# A minibinder against bacterial uracil phosphoribosyltransferase

One helical arginine in bacterial uracil phosphoribosyltransferase meets both signs of charge on the starting minibinder, pairing with a glutamate while lying against another arginine. Beside it runs a target strand that the 78-residue binder joins edge to edge. Nothing here rests on measurement: all structures and outcomes are predicted.

Target sequence: MNKNIHISKHPLVLDKISRLRDKKTSVAEFRRLMGEVSLLLAHDALLNAKVKNVRVRTPIGFASARALSHDIIFTAILRAGLGMLDGLVKLCPEAKLAHIGIYRDEETLKPVKYYVRLPKILKNSLVVVLDPMLATGGSAVEAVEILKSRGAENICFIGLIAAKEGVRRLSAAHPDLPIYLGTVDSKLNKNGYIIPGLGDAGDRMFGTY

Starting binder: MNEKVLEMLKELKRKYPAVGFMEVGGFVRILPAINKSDYLEEFIIRTETADEIAETGRYEKLWKLLEEAFLLVLKAMQ

In silico complex, binder last:
């Protein structure tokens, strides 16, 4: 087992994912649940964050304490990754946000151009890549490659549902990458959707189904 | 990087001087020529993809792809 692959056993993650899978879950509930699961998964992922010693003045004295020693950058793979940000911003309101979008060739359906919006300096930050669905793994592999090319040295990935194929591909392409997942499904269909999955996460989140 | 891709990028830079380009890490990066912000907003194309289009003689497609990226950067600067 690759030690960088972390699959949640948290009962609330399991419970909330079952609700995300349910076709009757409304758009509003889907958004709420996605934010909540993202927050719970970030608890595990953010153990990679580093701390420094500080002194804190309390009402009755001084405490030896620890504080974050670097920035956290949440990087959403568009469009579905946007749905994960609400919960994470509540947890880390001072975090920086970044976005990666993929434009595909209309004829070949392969990536041809990428939209990239991120802080100029990524070194010494914890960069958290977000995509609720790790299906074929292609988008995640490319997003991490882009971030590495820009000097990111501390990267991890958070997804809600993955397929075994996507996990294998991402971990093979980036063996140094810690991957945090809610659950893993066994199959992809012929169109690259996770089975049983939850459908199209972007459509369910934004009401475009 | 293919010579035709570079020629087109240089011509596009002359046409849209507020936008620049560079090639780093296997990507052609199209971005503001001057950026004082702590954030970078850009459009990138894999060098391999651009080269393949050029090598197959699809110059109109290549120009449209590159020019669209320049125009998108200009729009984002507003």
């Amino acid at each position: 087992m690759n030690k960088n692959i972390h699959i949640s056993k948290h009962p609330l993650v399991l419970d909330k994912i079952s609700r995300l899978r349910d076709k009757k879950t409304s758009v509003a509930e889907f958004r709420r649940l996605m934010g909540e699961v993202s927050l719970l998964l970030a608890h595990d992922a953010l153990l990679n964050a580093k701390v420094k010693n500080v002194r804190v003045r309390t009402p009755i004295g001084f405490a030896s304490a620890r504080a974050l020693s670097h920035d956290i950058i949440f990087t959403a793979i568009l469009r579905a990754g946007l749905g994960m940000l609400d919960g994470l911003v509540k947890l880390c309101p001072e975090a920086k946000l970044a976005h990666i979008g993929i434009y595909r060739d209309e004829e070949t359906l392969k990536p041809v151009k990428y939209y990239v919006r991120l802080p100029k300096i990524l070194k010494n930050s914890l960069v958290v890549v977000l995509d609720p669905m790790l299906a074929t793994g292609g988008s995640a592999v490319e997003a991490v490659e882009i971030l590495k090319s820009r000097g990111a040295e501390n990267i991890c990935f958070i997804g809600l549902i993955a397929a075994k194929e996507g996990v294998r591909r991402l971990s093979a392409a980036h063996p140094d990458l810690p991957i945090y997942l809610g659950t893993v499904d066994s199959k992809l269909n012929k169109n690259g959707y996770i089975i049983p999955g939850l459908g199209d996460a972007g459509d369910r989140m934004f009401g475009t189904y | 990087m293919n010579e035709k891709v570079l020629e087109m990028l240089k011509e596009l830079k002359r046409k849209y001087p507020a936008v620049g380009f560079m090639e780093v890490g296997g990507f052609v990066r199209i971005l503001p020529a001057i950026n004082k912000s702590d954030y970078l907003e850009e459009f990138i194309i894999r060098t391999e993809t651009a080269d393949e289009i050029a090598e197959t003689g699809r110059y109109e497609k290549l120009w449209k792809l590159l020019e669209e990226a320049f125009l998108l950067v200009l729009k984002a600067m507003q």

The binder's third strand and the preceding loop make backbone hydrogen bonds with target Tyr114, Val116, Leu118 and Lys120. Binder side chains also reach the target helix running from Glu142 to that arginine, Arg150, while the binder's third helix lies by target Val112 and Lys113. Every mutation is in the binder, and each design is compared with the baseline, the best sequence up to that point.

## The charged face of the target helix

With R46F, predicted binding weakens relative to the baseline. Arg46, on the binder's third strand, forms a salt bridge with target Glu145. Phenylalanine instead rests against target Tyr114 and Glu142, and binder Phe27 shifts from Tyr114 toward target Glu145 and Ser149. An uncharged ring appears to be a poor exchange for a positive charge beside these acids.

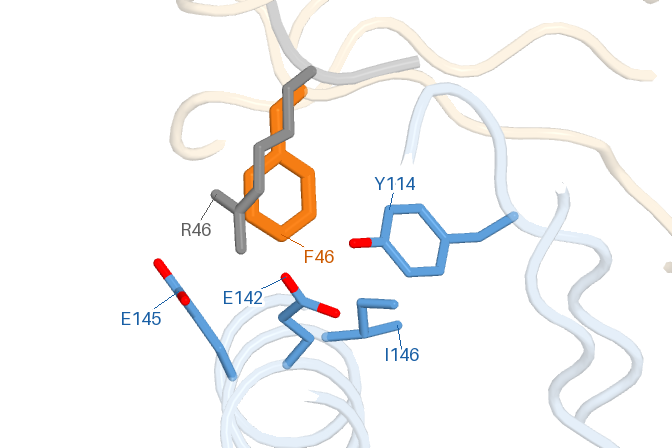
R46F beside target Tyr114, Glu142, Glu145 and Ile146, with the old side chain in gray, the new one in orange and target residues in blue. Only one of the repeated predictions is pictured each time, with dashes for its possible hydrogen bonds; a bond that most other predictions lack is treated as absent in the text.

The affinity of the R29D and A69I design is estimated to be far lower than the baseline's. On the binder's second strand, Asp29 turns a like-charge encounter with target Arg150 into a salt bridge, and on the third helix Ile69 presses closer to target Lys113. However, binder Asn35 loses its hydrogen bond to target Lys120, and binder Phe43 and Ile45 part from target Tyr103 and Lys113, respectively. These losses may outweigh the local gains, but neither mutation can be blamed alone.

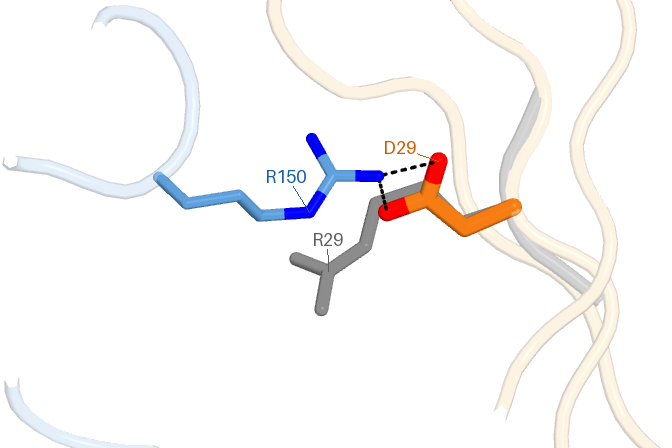
R29D next to target Arg150.

The binder bearing R46Q is predicted to hold the target less well than the baseline. Glutamine trades the salt bridge with target Glu145 for a hydrogen bond to Glu142, and binder Phe27 again leaves target Tyr114. Polarity without charge seems insufficient here, and the starting sequence remains the baseline.

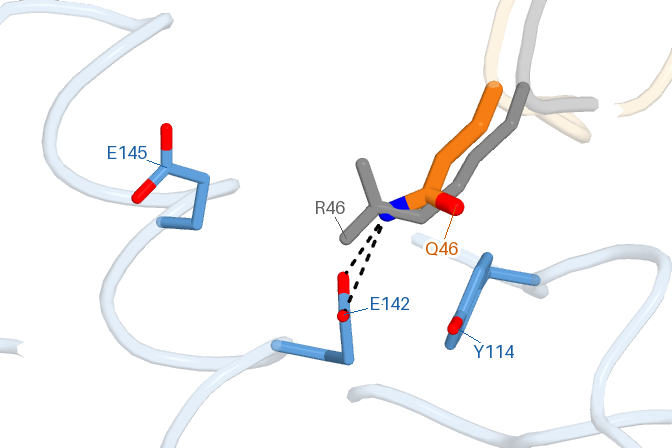
R46Q among target Tyr114, Glu142 and Glu145.

## The paired strands and the binder's third helix

Under A76L, computed affinity moves upward. Ala76, on the binder's third helix, has no lasting contact with the target, whereas leucine reaches target Tyr115. Covering that ring with a longer hydrophobic side chain probably explains the gain, which comes despite a lost hydrogen bond from binder Tyr39 to the backbone of target Leu97. A76L joins the baseline.

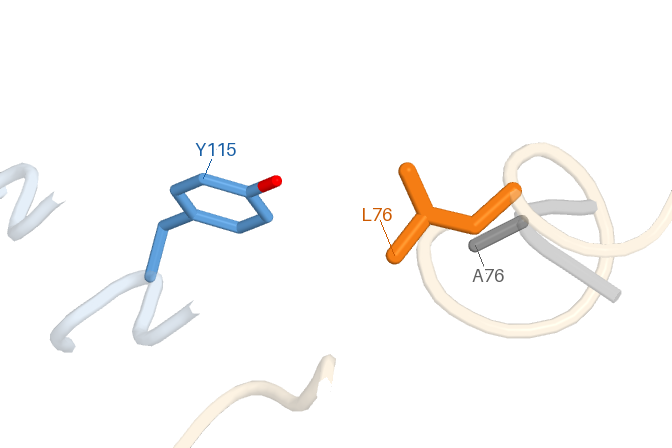
A76L beside target Tyr115.

For I44A with R46K, predicted binding is about unchanged. Binder Ala44 keeps the backbone hydrogen bond to target Tyr114 but gives up isoleucine's side-chain contacts with Tyr114, Val116 and Ile146. Lys46 bridges target Glu142 and Glu145, just as Arg46 does in this baseline. The result fits a need for positive charge at 46, although the mutations could be offsetting each other. Neither is kept.

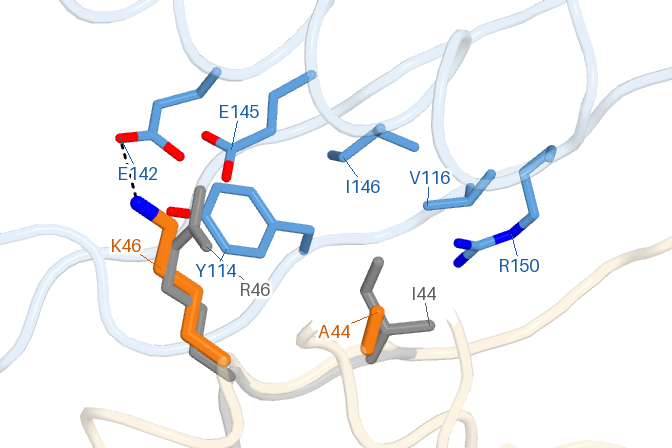
I44A and R46K with target Tyr114, Val116, Glu142, Glu145, Ile146 and Arg150.

The design combining S37W and F43L has an estimated affinity far below the baseline's. Trp37, in the binder's loop, retains the backbone hydrogen bond with target Lys120. Leu43, on the third strand, meets target Tyr103, Lys113 and Tyr115 as phenylalanine does. The contacts do not explain the drop or show which mutation causes it.

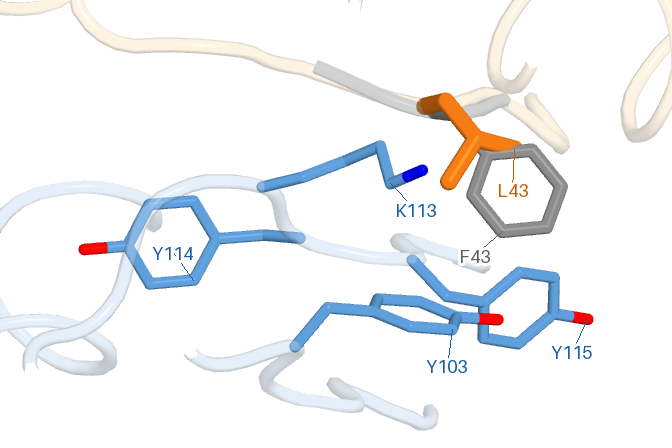
F43L among target Tyr103, Lys113, Tyr114 and Tyr115.

The binder carrying L40V is expected to stick to the target better than the baseline. Both residues at this third-strand position bond to the backbone of target Leu118 and lie against Lys120, but with valine, binder Tyr39 regains its hydrogen bond to target Leu97. Valine's branched side chain favors strand geometry and may steady the pairing. L40V is carried forward with A76L.

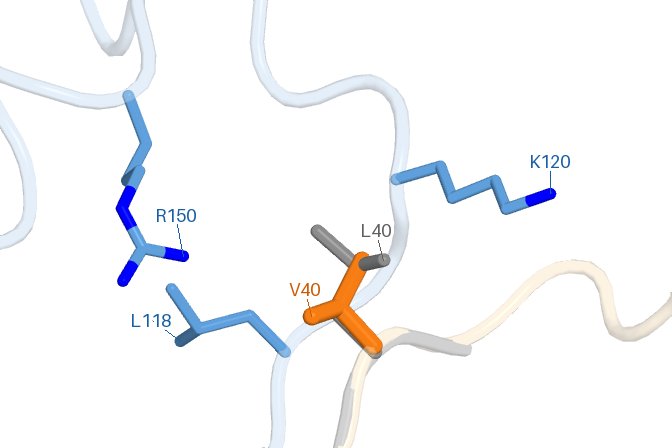
L40V with target Leu118, Lys120 and Arg150.

Under L72I, modelled affinity falls. Leucine and isoleucine alike only graze target Lys113 from the binder's third helix, but one turn away, binder Leu76 loses contact with target Tyr115. Isoleucine branches close to the backbone, and it may shift the helix enough to undo that contact. Leu72 stays.

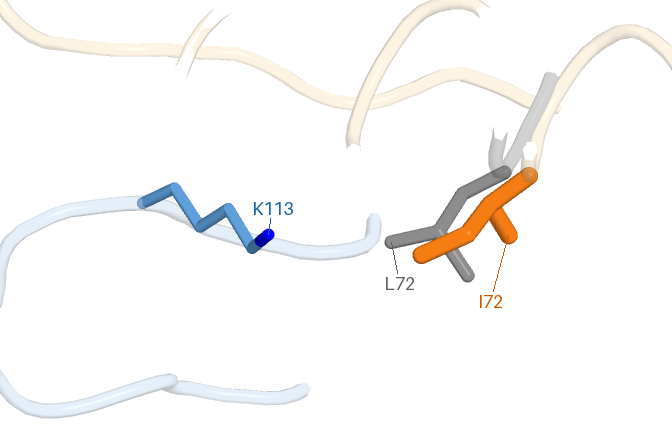
L72I near target Lys113.

## Side chains flanking the paired strands

With R46Y, predicted binding weakens sharply relative to the baseline. Tyrosine lies against target Tyr114 and Glu142 and hydrogen-bonds to Glu145, but arginine's salt bridges to both glutamates are gone. As with phenylalanine and glutamine, new neutral contacts apparently cannot make up for the missing charge.

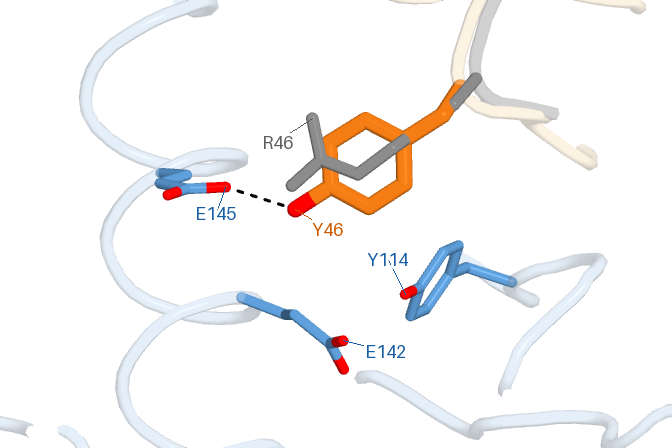
R46Y beside target Tyr114, Glu142 and Glu145.

The affinity of the V24Q and L72D design is estimated to be higher than the baseline's. On the binder's first strand, Gln24 skims target Ser149 and Arg150, where valine has no stable contact. Asp72 turns a glancing contact with target Lys113 into a salt bridge, and binder Phe27 settles against target Tyr114. The new charge pair is a plausible contributor, but neither mutation is tested alone. Both enter the baseline.

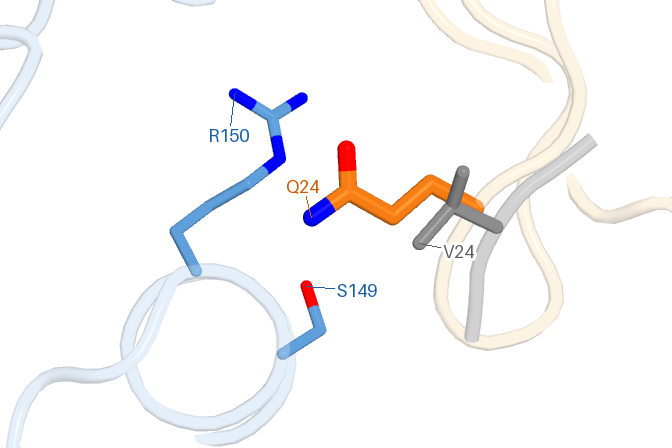
V24Q near target Ser149 and Arg150.

The binder bearing Y39S is predicted to hold the target about as well as the baseline. Tyr39, at the start of the binder's third strand, covers target Arg117, Leu118 and Pro119, while serine only brushes Leu118, Pro119 and Lys120. The ring therefore seems to contribute little overall. The mutation is not adopted.

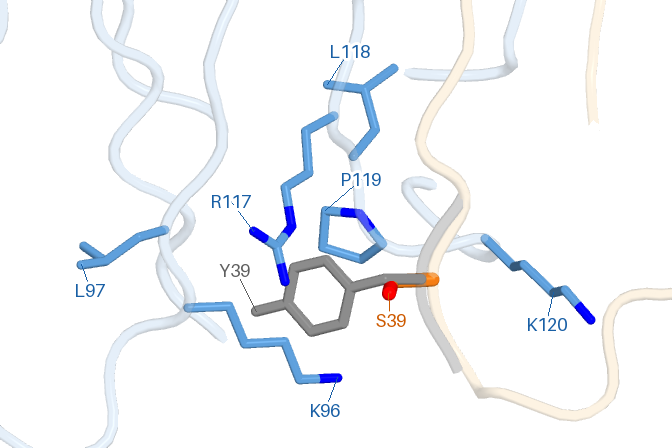
Y39S with target Lys96, Leu97 and the stretch from Arg117 to Lys120.

Under E42F, computed affinity drops steeply. This third-strand position keeps its backbone hydrogen bond with target Val116, and the ring lies against Val116 and Arg150. Glutamate's salt bridge to Arg150 disappears, however, as does the contact between binder Phe27 and target Tyr114. A likely cost is that target Arg150 loses its countercharge while binder Arg29 is still nearby.

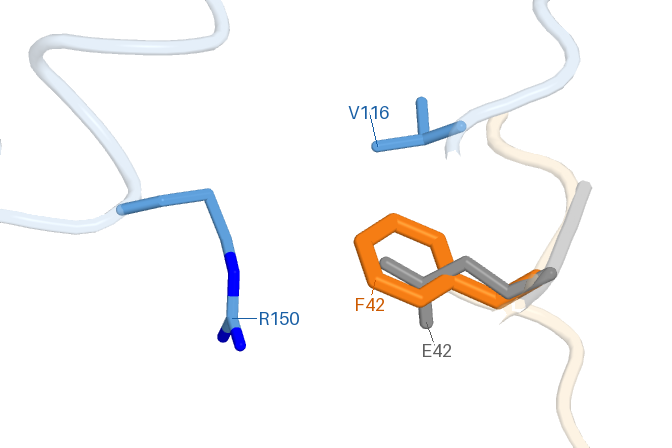
E42F beside target Val116 and Arg150.

## The loop and the surroundings of the target's tyrosines

For N35D, predicted binding is essentially unchanged. Either residue in this binder loop makes a backbone hydrogen bond with target Lys120. Aspartate forms no salt bridge with that lysine, which may be why the added charge brings no benefit. The baseline keeps Asn35.

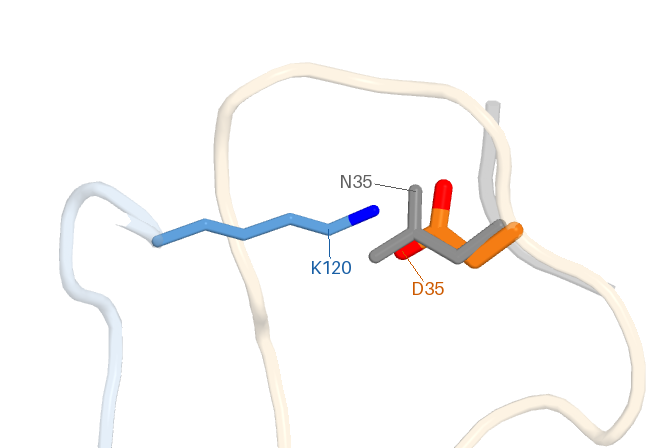
N35D next to target Lys120.

The F43I design's affinity is estimated to be close to the baseline's. Isoleucine still meets target Lys113 and Tyr115 but no longer reaches Tyr103, and binder Glu41 loses its salt bridge to target Arg117. An aromatic ring seems unnecessary at 43, though Phe43 stays. This casts some suspicion on S37W in the earlier pair, without clearing the differently shaped leucine.

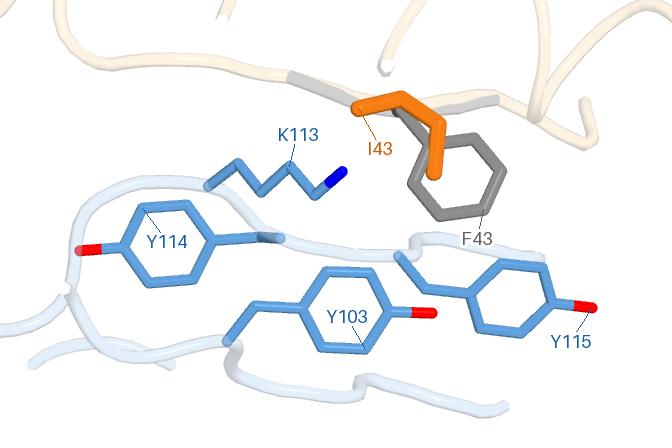
F43I among target Tyr103, Lys113, Tyr114 and Tyr115.

The binder carrying F27R and R46F is expected to stick far worse than the baseline. On the binder's second strand, Phe27 covers target Tyr114, Ile146 and Ser149. Arginine keeps only Ile146 of these and pairs with target Glu142, while Phe46 exchanges the salt bridges to Glu142 and Glu145 for contact with Tyr114 and Glu142. Moving the positive charge to 27 does not rescue R46F, and the lost ring there may add to the cost.

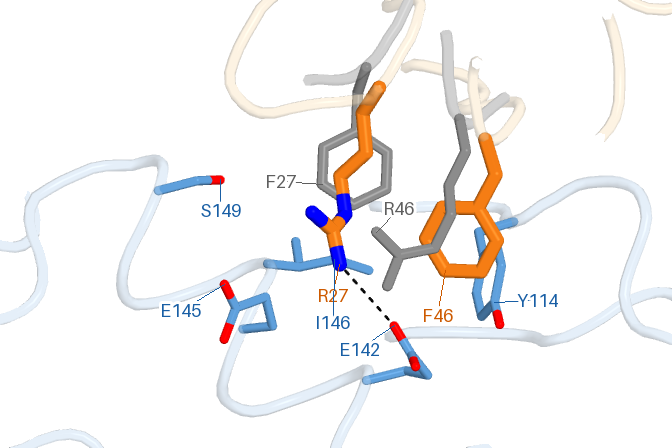
F27R and R46F with target Tyr114, Glu142, Glu145, Ile146 and Ser149.

Under E68N, modelled affinity hardly moves. Glu68, on the binder's third helix, forms a salt bridge with target Lys113, which asparagine scarcely reaches. Binder Asp72 pairs with the same lysine and may make Glu68 dispensable. The baseline stands.

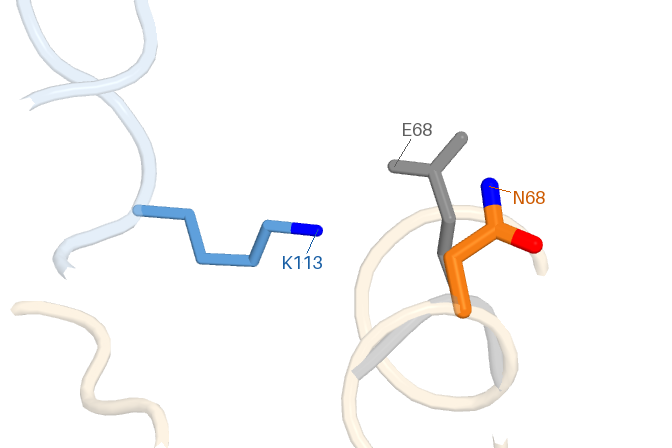
E68N near target Lys113.

With V40W and E41F together, predicted binding weakens greatly. Binder Trp40 retains the backbone bond to target Leu118 and the contact with Lys120, but loses valine's snug fit against Leu118. Phe41 still touches target Arg117, yet gives up glutamate's salt bridge to it, along with the hydrogen bond and packing at Tyr115. Binder Tyr39 also leaves Arg117. Excess bulk at 40, lost polar contacts at 41, or both could be responsible.

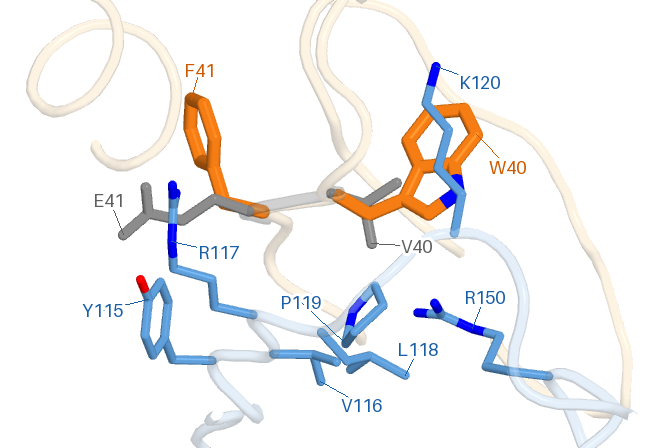
V40W and E41F with the target stretch from Tyr115 to Lys120, and Arg150.

The I45V design has an estimated affinity similar to the baseline's. Shortening this third-strand side chain loosens its contact with target Lys113, leaving it just within reach of Val112 and Lys113. The salt bridge from binder Glu41 to target Arg117 also lapses. Neither loss appears costly, and Ile45 is retained.

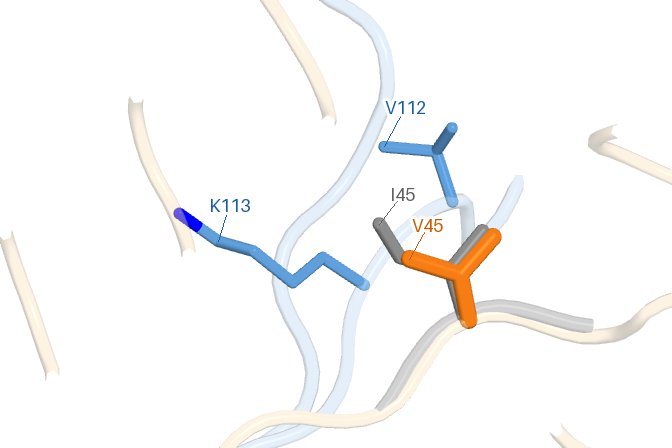
I45V beside target Val112 and Lys113.

## The whole interface

The best design carries V24Q, L40V, L72D and A76L. It is predicted to bind far better than the start, and its interface is modelled with confidence.

Final binder: MNEKVLEMLKELKRKYPAVGFMEQGGFVRILPAINKSDYVEEFIIRTETADEIAETGRYEKLWKLLEEAFLDVLKLMQ

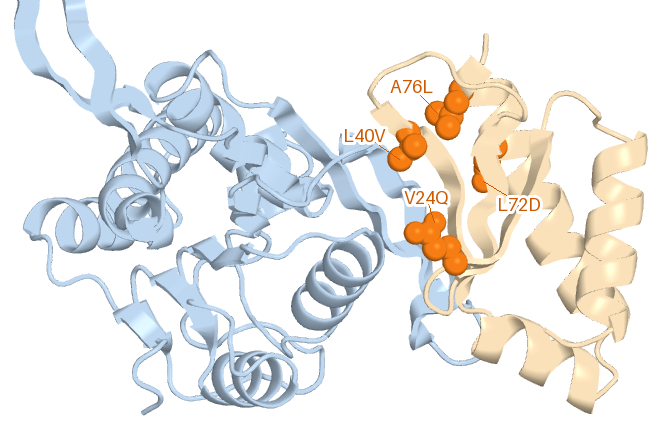
The final complex, with the target in pale blue, the binder in pale orange and the side chains that differ from the start as orange spheres.

The predictions favor a binder strand that pairs with the target backbone from Tyr114 to Lys120 and presents complementary charges to the neighboring helix. The clearest preferences are a positive side chain at binder position 46, facing target Glu142 and Glu145, and glutamate at 42, facing target Arg150. Lysine may substitute for arginine at 46, though it appears only alongside I44A.

They also favor compact valine at binder position 40 and leucine at 76, against target Tyr115. Binder Asp72, opposite target Lys113, and Gln24 are supported as a pair. Binder Phe27 and Glu41 are worth keeping, although that evidence comes from combined mutations. Binder positions 35, 39, 43, 45 and 68 each accept at least one substitute with little predicted change.

The predictions argue against neutral residues at 46, phenylalanine at 42 and isoleucine at 72, and they counsel caution with the pairs R29D and A69I, S37W and F43L, and V40W and E41F. Above all, they disfavor exchanging a salt bridge to the target helix for aromatic contact.